The target was a segment of bacterial elongation factor P, a protein that assists translation. Its site was a mostly helical surface, with aromatic and aliphatic side chains lying among polar and charged ones.

Target sequence: MASEGTATFQKLFSAVVLAALDDAIIDDKKYGNGTETIKRWAQSRDGREVLTCAGIEPSERCVKGMMAFVARGVRTSMALSRDDTNR

Starting minibinder: SMSSPSFPERLERWARKFEEAGLPPPDPDEIERLFRRGEYEEAIFEIEETFYTAIAALYRRGLISDEEREEALELTRAVAVLLFRAMRRFRRRR

Here is the predicted structure of the unmutated complex.
């Protein structure tokens, strides 16, 4: 399905998604509006395109999941280091 | 749609052309580090530079037509514009 070159670009766009989540977490801690910020981003044309390029369907479920992630307030680097089996 | 390739489909097609010609893609680990540090403009410039270098190499080798070269340059600009707009929402708050 994905070639090595395709996987590389999905990783690049995934990094953008992670950066957007991190920035929204920072916004939430500073201003209390991070969940609204990430919702607008994920629903925007640009946000949907980035998500799609990252291999993520920009569905209502995806948007709700991103909002919930931001509300937890754990940066993406910390979340990736959790003790979950098989990432 | 099937008659018009989407932006992700165009990106995948060109990624394959670069790979088949042995041309390096943007380094995903370095780009990820730049994005995580909030250095979005730097990351976008790195992506653009890598694309432009690869496109020029394909063209010079005769592996792509004039039309394909213009298509790839347009795609490169579209990637840069997309990323710049997508991350601008957050950068202004810093």

All structures and binding effects described here were computed, and only experiments could confirm them. A script chose the edits, and each mutant was made from and compared with the reference, the best design up to that point.

## Mutant 1: R85E/F90Y

R85E/F90Y was predicted to weaken binding sharply. Binder Arg85 had formed a salt bridge with target Asp46, while binder Phe90 lay against target Ala20, Asp23, Ala24, Thr37 and Trp41. A glutamate facing an aspartate could be repelled, but the mutant could not be placed reliably, so the cause remained uncertain.

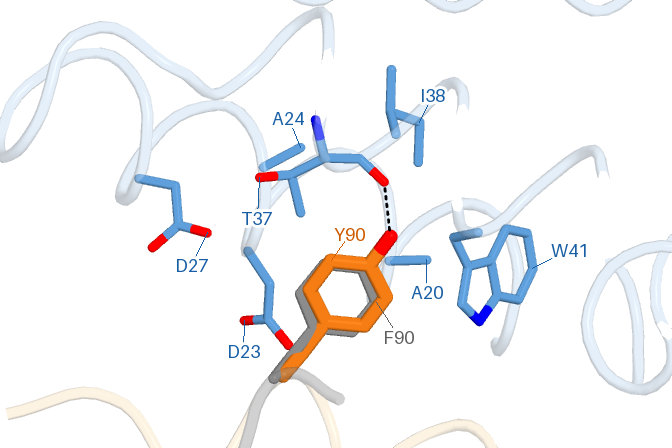
F90Y, with the old side chain in gray, the new in orange and target residues, including Ala20, Asp23 and Trp41, in blue. Only one of the repeated predictions is pictured each time, with dashes for its possible hydrogen bonds; a bond that most other predictions lack is treated as absent in the text.

## Mutant 2: P8A/A15L

Predicted affinity fell with P8A/A15L. Binder Ala8 kept proline's contacts with target Thr52 and Cys53, and binder Leu15 reached target Gly5 as well as Phe9. Elsewhere, binder Tyr40 lost its hydrogen bond to target Asp23. The leucine may have been too bulky, although the contacts did not establish this.

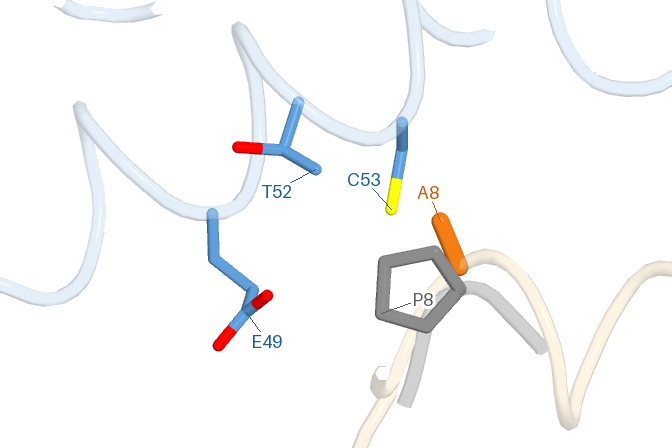
P8A beside target Glu49, Thr52 and Cys53.

## Mutant 3: R85Y/R89S

The R85Y/R89S mutant was predicted to bind more weakly. Binder Tyr85 only grazed target Asp46, with no salt bridge, and binder Ser89 gave up arginine's packing on target Trp41. Either loss could have contributed.

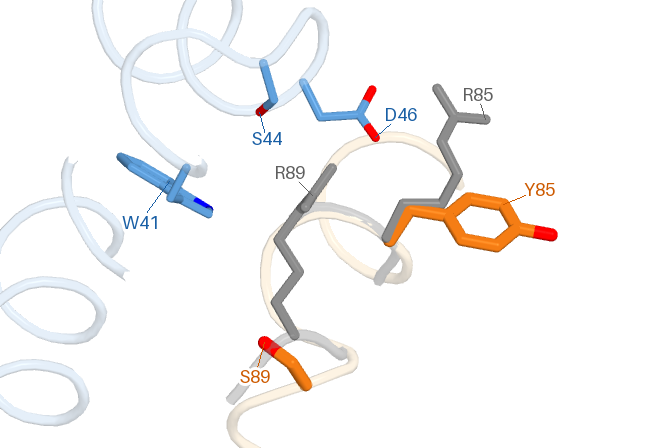
R85Y and R89S near target Trp41, Ser44 and Asp46.

## Mutant 4: F35S/F90L

With F35S/F90L, predicted affinity fell steeply. Binder Ser35 lost the contact that phenylalanine had made with target Val16, whereas binder Leu90 kept most of its predecessor's neighbours, missing target Ala24. Removing nonpolar packing from the binder's second helix was a plausible cost, but neither edit was tested alone.

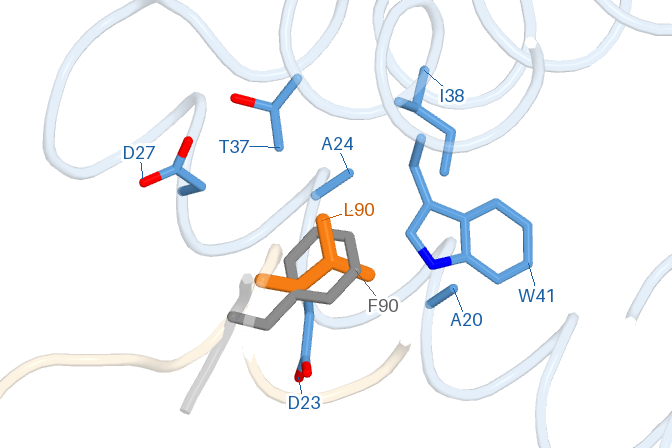
F90L among target Ala20, Asp23, Ala24, Thr37 and Trp41.

## Mutant 5: L82I/R93E

L82I/R93E was predicted to diminish binding. Binder Ile82, branching closer to the backbone than leucine, still met target Asp46 and Glu49 but no longer Val50. Binder position 93 had no lasting contact in either form. Binder Arg89 also came near target Arg40, a possible source of repulsion.

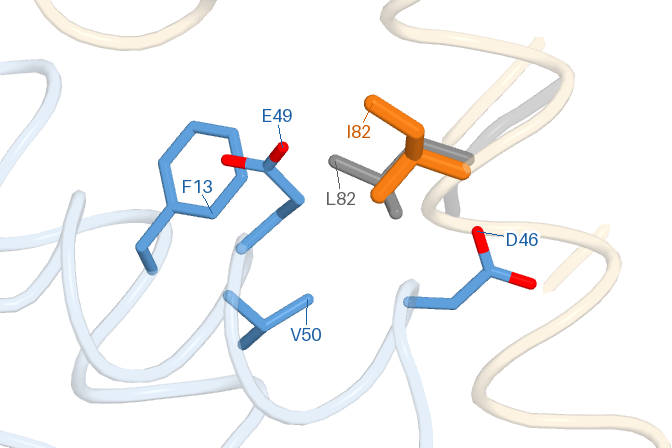
L82I beside target Phe13, Asp46, Glu49 and Val50.

## Mutant 6: P8A/A86V

Predicted affinity rose with P8A/A86V, which replaced the starting design as the reference. Binder Ala8 again lay on target Thr52 and Cys53. Binder position 86 exchanged a backbone hydrogen bond to target Trp41 for packing on target Val16. Extra nonpolar burial by valine may have outweighed contacts lost with target Ala19, Asp23 and Ala24. Since mutant 2 also carried P8A, the partner edits evidently separated the two outcomes.

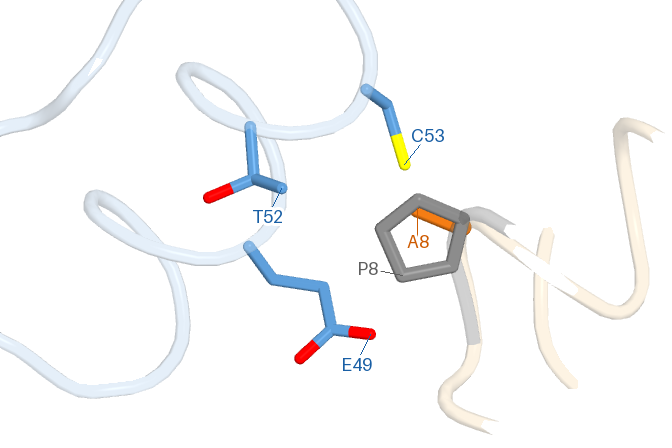
P8A with target Glu49, Thr52 and Cys53.

## Mutant 7: F51M/R94E

F51M/R94E left predicted affinity about the same and was not kept. Binder Met51 rested on target Phe9 as phenylalanine had, suggesting that a ring was unnecessary there. Binder Glu94 lost only arginine's glancing contact with target Lys30.

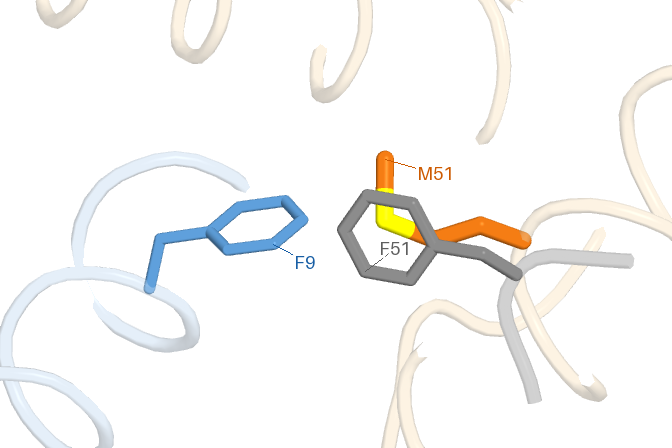
F51M next to target Phe9.

## Mutant 8: L11M/R91Q

Predicted binding hardly changed with L11M/R91Q, and the reference stood. Binder Met11 touched target Phe9 as well as Phe13, apparently an even exchange of nonpolar side chains. Binder position 91 made no persistent contact before or after.

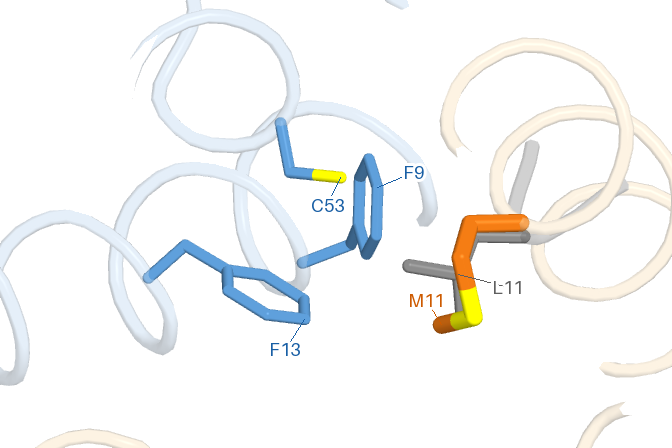
L11M near target Phe9, Phe13 and Cys53.

## Mutant 9: R16N/P25L

R16N/P25L was predicted to strengthen binding, and both edits were carried forward. Binder Arg16 had only brushed target Ser3, but asparagine hydrogen-bonded to target Ser3 and Thr6, including the latter's backbone. Binder Leu25 kept proline's contact with target Thr8 and added Gly5. A short amide that both donates and accepts hydrogen bonds seemed well suited to these small polar residues, though the added packing may also have helped.

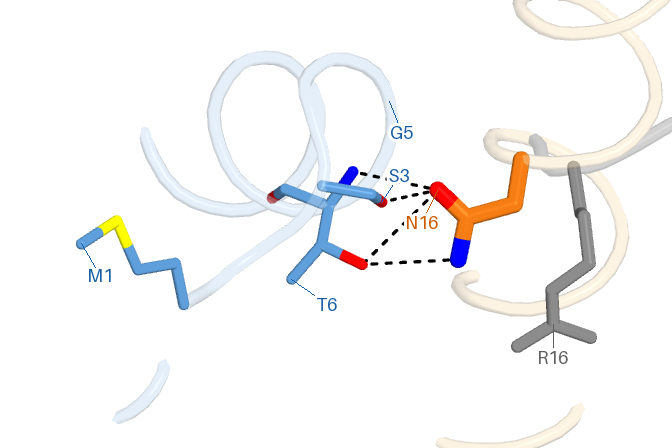
R16N beside target Ser3, Gly5 and Thr6.

## Mutant 10: E12M/L82E

The E12M/L82E mutant was predicted to bind far more weakly. Binder Met12 lost glutamate's hydrogen bond to target Thr6 while gaining packing on target Phe9 and Cys53. Binder Glu82 lost leucine's contacts with target Glu49 and Val50 and put a negative charge beside target Asp46. Repulsion at this acidic patch was a likely contributor.

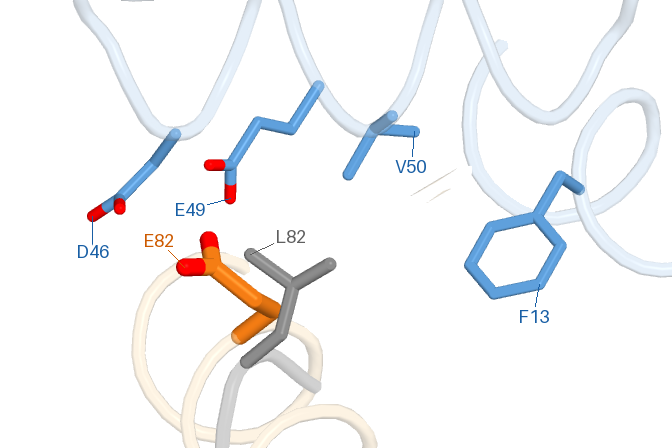
L82E among target Phe13, Asp46, Glu49 and Val50.

## Mutant 11: F35I/F90K

F35I/F90K had little effect on predicted affinity and was set aside. Binder Ile35 retained target Ala15 but not Val16 or Ala19, and binder Lys90 lost phenylalanine's packing on target Ala20, Asp23 and Trp41. New contacts elsewhere, with target Phe9, Phe13 and Val16, may have compensated, but the tolerance was not well explained.

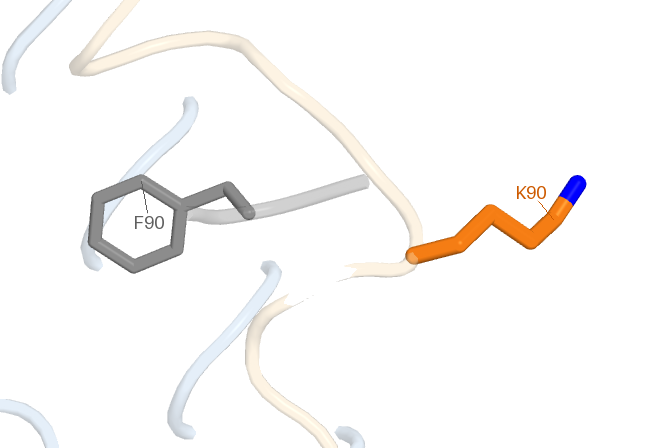
F90K, with the old binder laid onto the new pose and no target residue close enough to draw.

## Mutant 12: A8L/R36Y

A large fall in predicted affinity followed A8L/R36Y. Binder Tyr36 still touched target Ser77 but lacked arginine's salt bridge to target Asp22 and hydrogen bond to target Thr76. Binder Leu8 kept target Cys53 but lost Thr52, and binder Asn16 no longer bonded to target Thr6. These polar losses could account for the result.

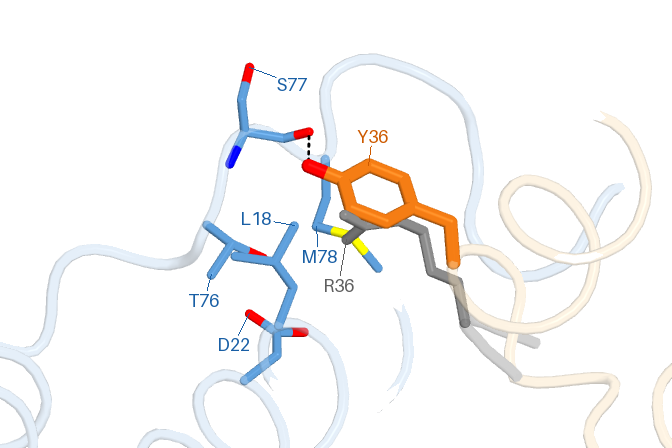
R36Y near target Asp22, Thr76 and Ser77.

## Mutant 13: P26V/F90A

P26V/F90A was predicted to diminish binding greatly. Binder Pro26 had rested on target Leu12, which valine merely skimmed, and binder Ala90 no longer reached target Ala20, Asp23 or Trp41. Mutant 11 had tolerated the same loss at position 90, so disturbing the proline's loop may have mattered too.

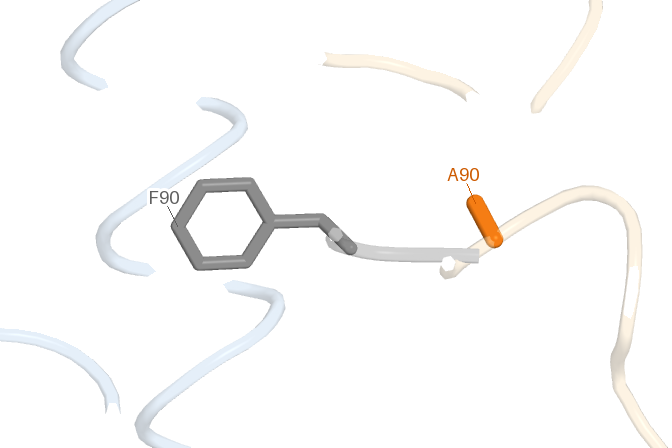
F90A, with the old binder overlaid on the new pose and no target residue within drawing range.

## Mutant 14: L11A/D29E

Predicted affinity stayed roughly level with L11A/D29E, and neither edit was retained. Binder Ala11 still met target Phe9. Binder Glu29 lost aspartate's salt bridge to target Lys11, suggesting that this pairing was dispensable.

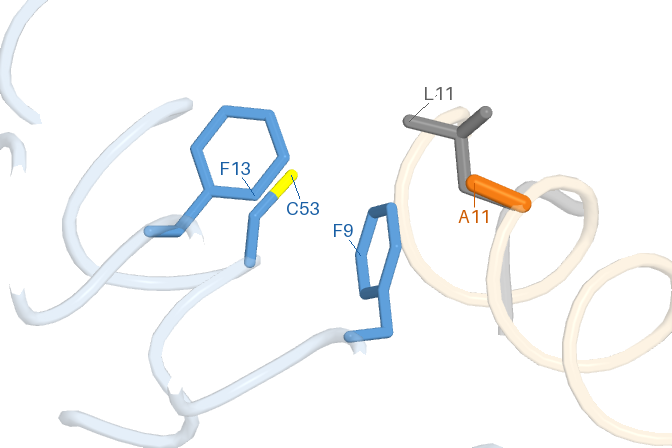
L11A beside target Phe9, Phe13 and Cys53.

## Mutant 15: E12W/R89Y

The E12W/R89Y mutant was predicted to bind more tightly and became the reference. Binder Trp12 gave up a hydrogen bond to target Thr6 but spread across target Thr6, Gln10, Cys53 and Gly55, hydrogen-bonding to the cysteine's backbone. Binder Tyr89 stayed on target Trp41, packed against target Thr37 and bonded to its backbone. Each ring thus combined broad packing with a polar anchor, a plausible basis for the gain. Binder Tyr40 also regained its bond to target Asp23.

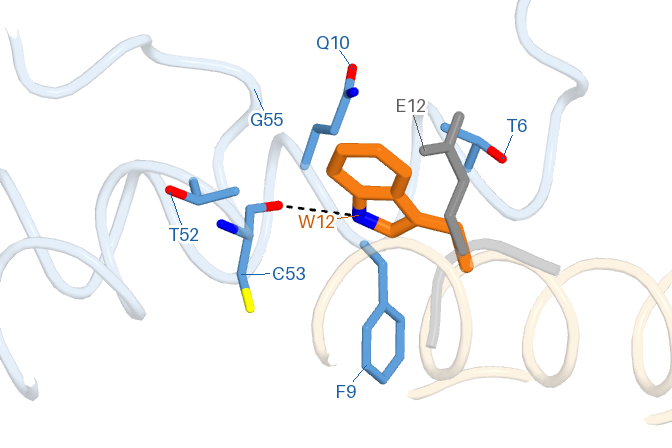
E12W among target Thr6, Gln10, Cys53 and Gly55.

## Mutant 16: R10L/Y89R

R10L/Y89R was predicted to weaken binding. Restoring binder Arg89 preserved packing on target Trp41, but lost target Thr37 and placed a positive charge near target Arg40. Binder position 10 had no stable target contact either way, so the reversal was the likelier cause.

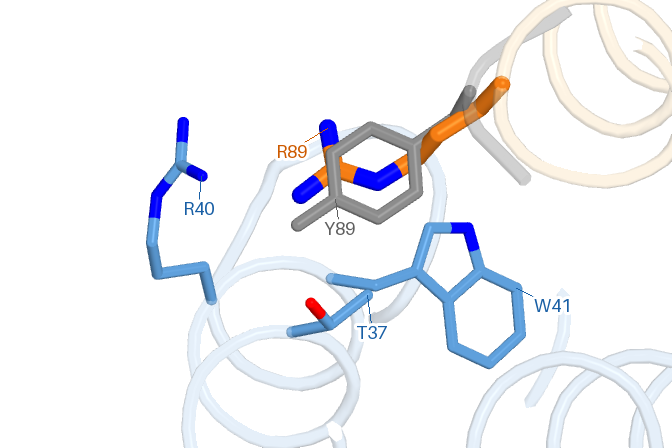
Y89R near target Thr37, Arg40 and Trp41.

## Mutant 17: F90Y/R93I

Predicted affinity fell sharply with F90Y/R93I. Binder Tyr90 hydrogen-bonded to the backbone of target Ala20 but lost target Thr37, Ile38 and Trp41. Binder position 93 moved from brushing target Tyr31 to packing on target Thr37. Accommodating the hydroxyl may have drawn the ring out of its nonpolar seat.

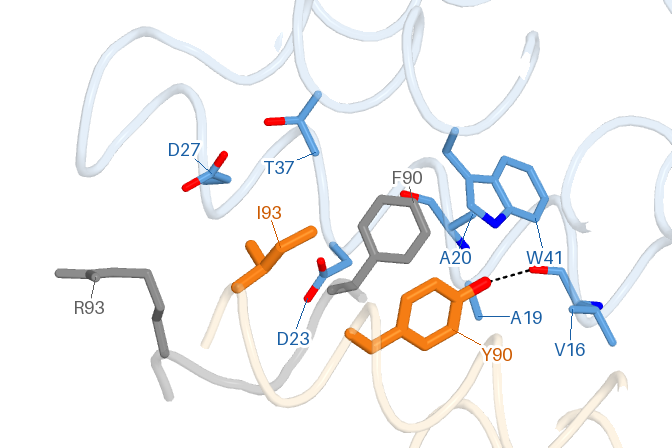
F90Y and R93I with target Ala20, Asp23, Thr37 and Trp41.

## Mutant 18: P5E/F90I

P5E/F90I left predicted binding essentially unchanged and was not adopted. Binder position 5 remained off the interface. Binder Ile90 touched target Ala19 and Asp23, abandoning target Ala20, Thr37, Ile38 and Trp41. Packing gained elsewhere, on target Leu12, Phe13 and Cys53, possibly offset this.

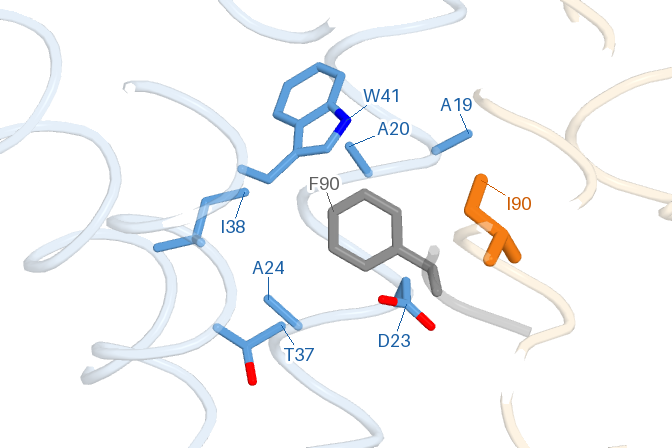
F90I beside target Ala19, Asp23 and Trp41.

## The final design

Mutant 15 was the best overall, carrying P8A/E12W/R16N/P25L/A86V/R89Y. It was predicted to bind far more tightly than the start, with a confidently modelled interface.

Final sequence: SMSSPSFAERLWRWANKFEEAGLPLPDPDEIERLFRRGEYEEAIFEIEETFYTAIAALYRRGLISDEEREEALELTRAVAVLLFRVMRYFRRRR

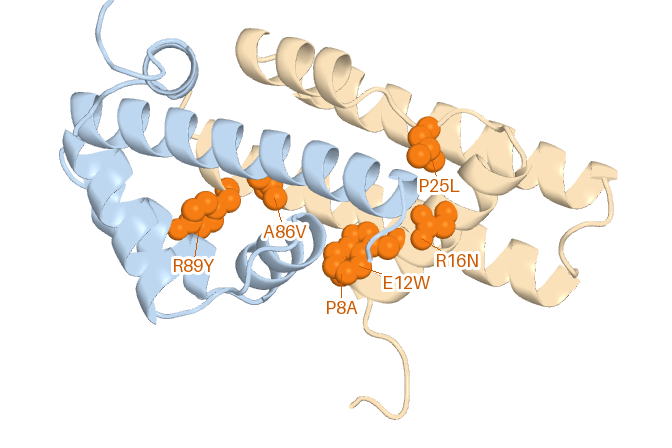
The whole final complex, with the target in pale blue, the binder in pale orange and side chains that differ from the start as orange spheres.

## What the predictions favored

The predictions favored nonpolar cover over target Phe9, Leu12, Phe13 and Val16, supplied by binder positions 11, 26, 31, 35, 47, 51 and 83. Positions 11 and 51 tolerated other nonpolar residues. Around this core, the preferred binder side chains reached the target's backbone: Trp12 and Tyr89 as hydrogen-bonding aromatics, and Asn16 as a short amide. Binder Ala8, Leu25 and Val86 accompanied predicted gains, though paired edits left individual credit uncertain.

The target's acidic patches appeared best matched by binder Arg36, Leu82 and Arg85. Phenylalanine remained a sound choice at binder position 90 without being essential: mutants with isoleucine or lysine held level, while those with tyrosine, leucine or alanine fell steeply in predicted affinity. The predictions argued against acidic residues facing target Asp46, a positive charge close to target Arg40, a small polar residue at binder position 35 and, tentatively, replacing binder Pro26.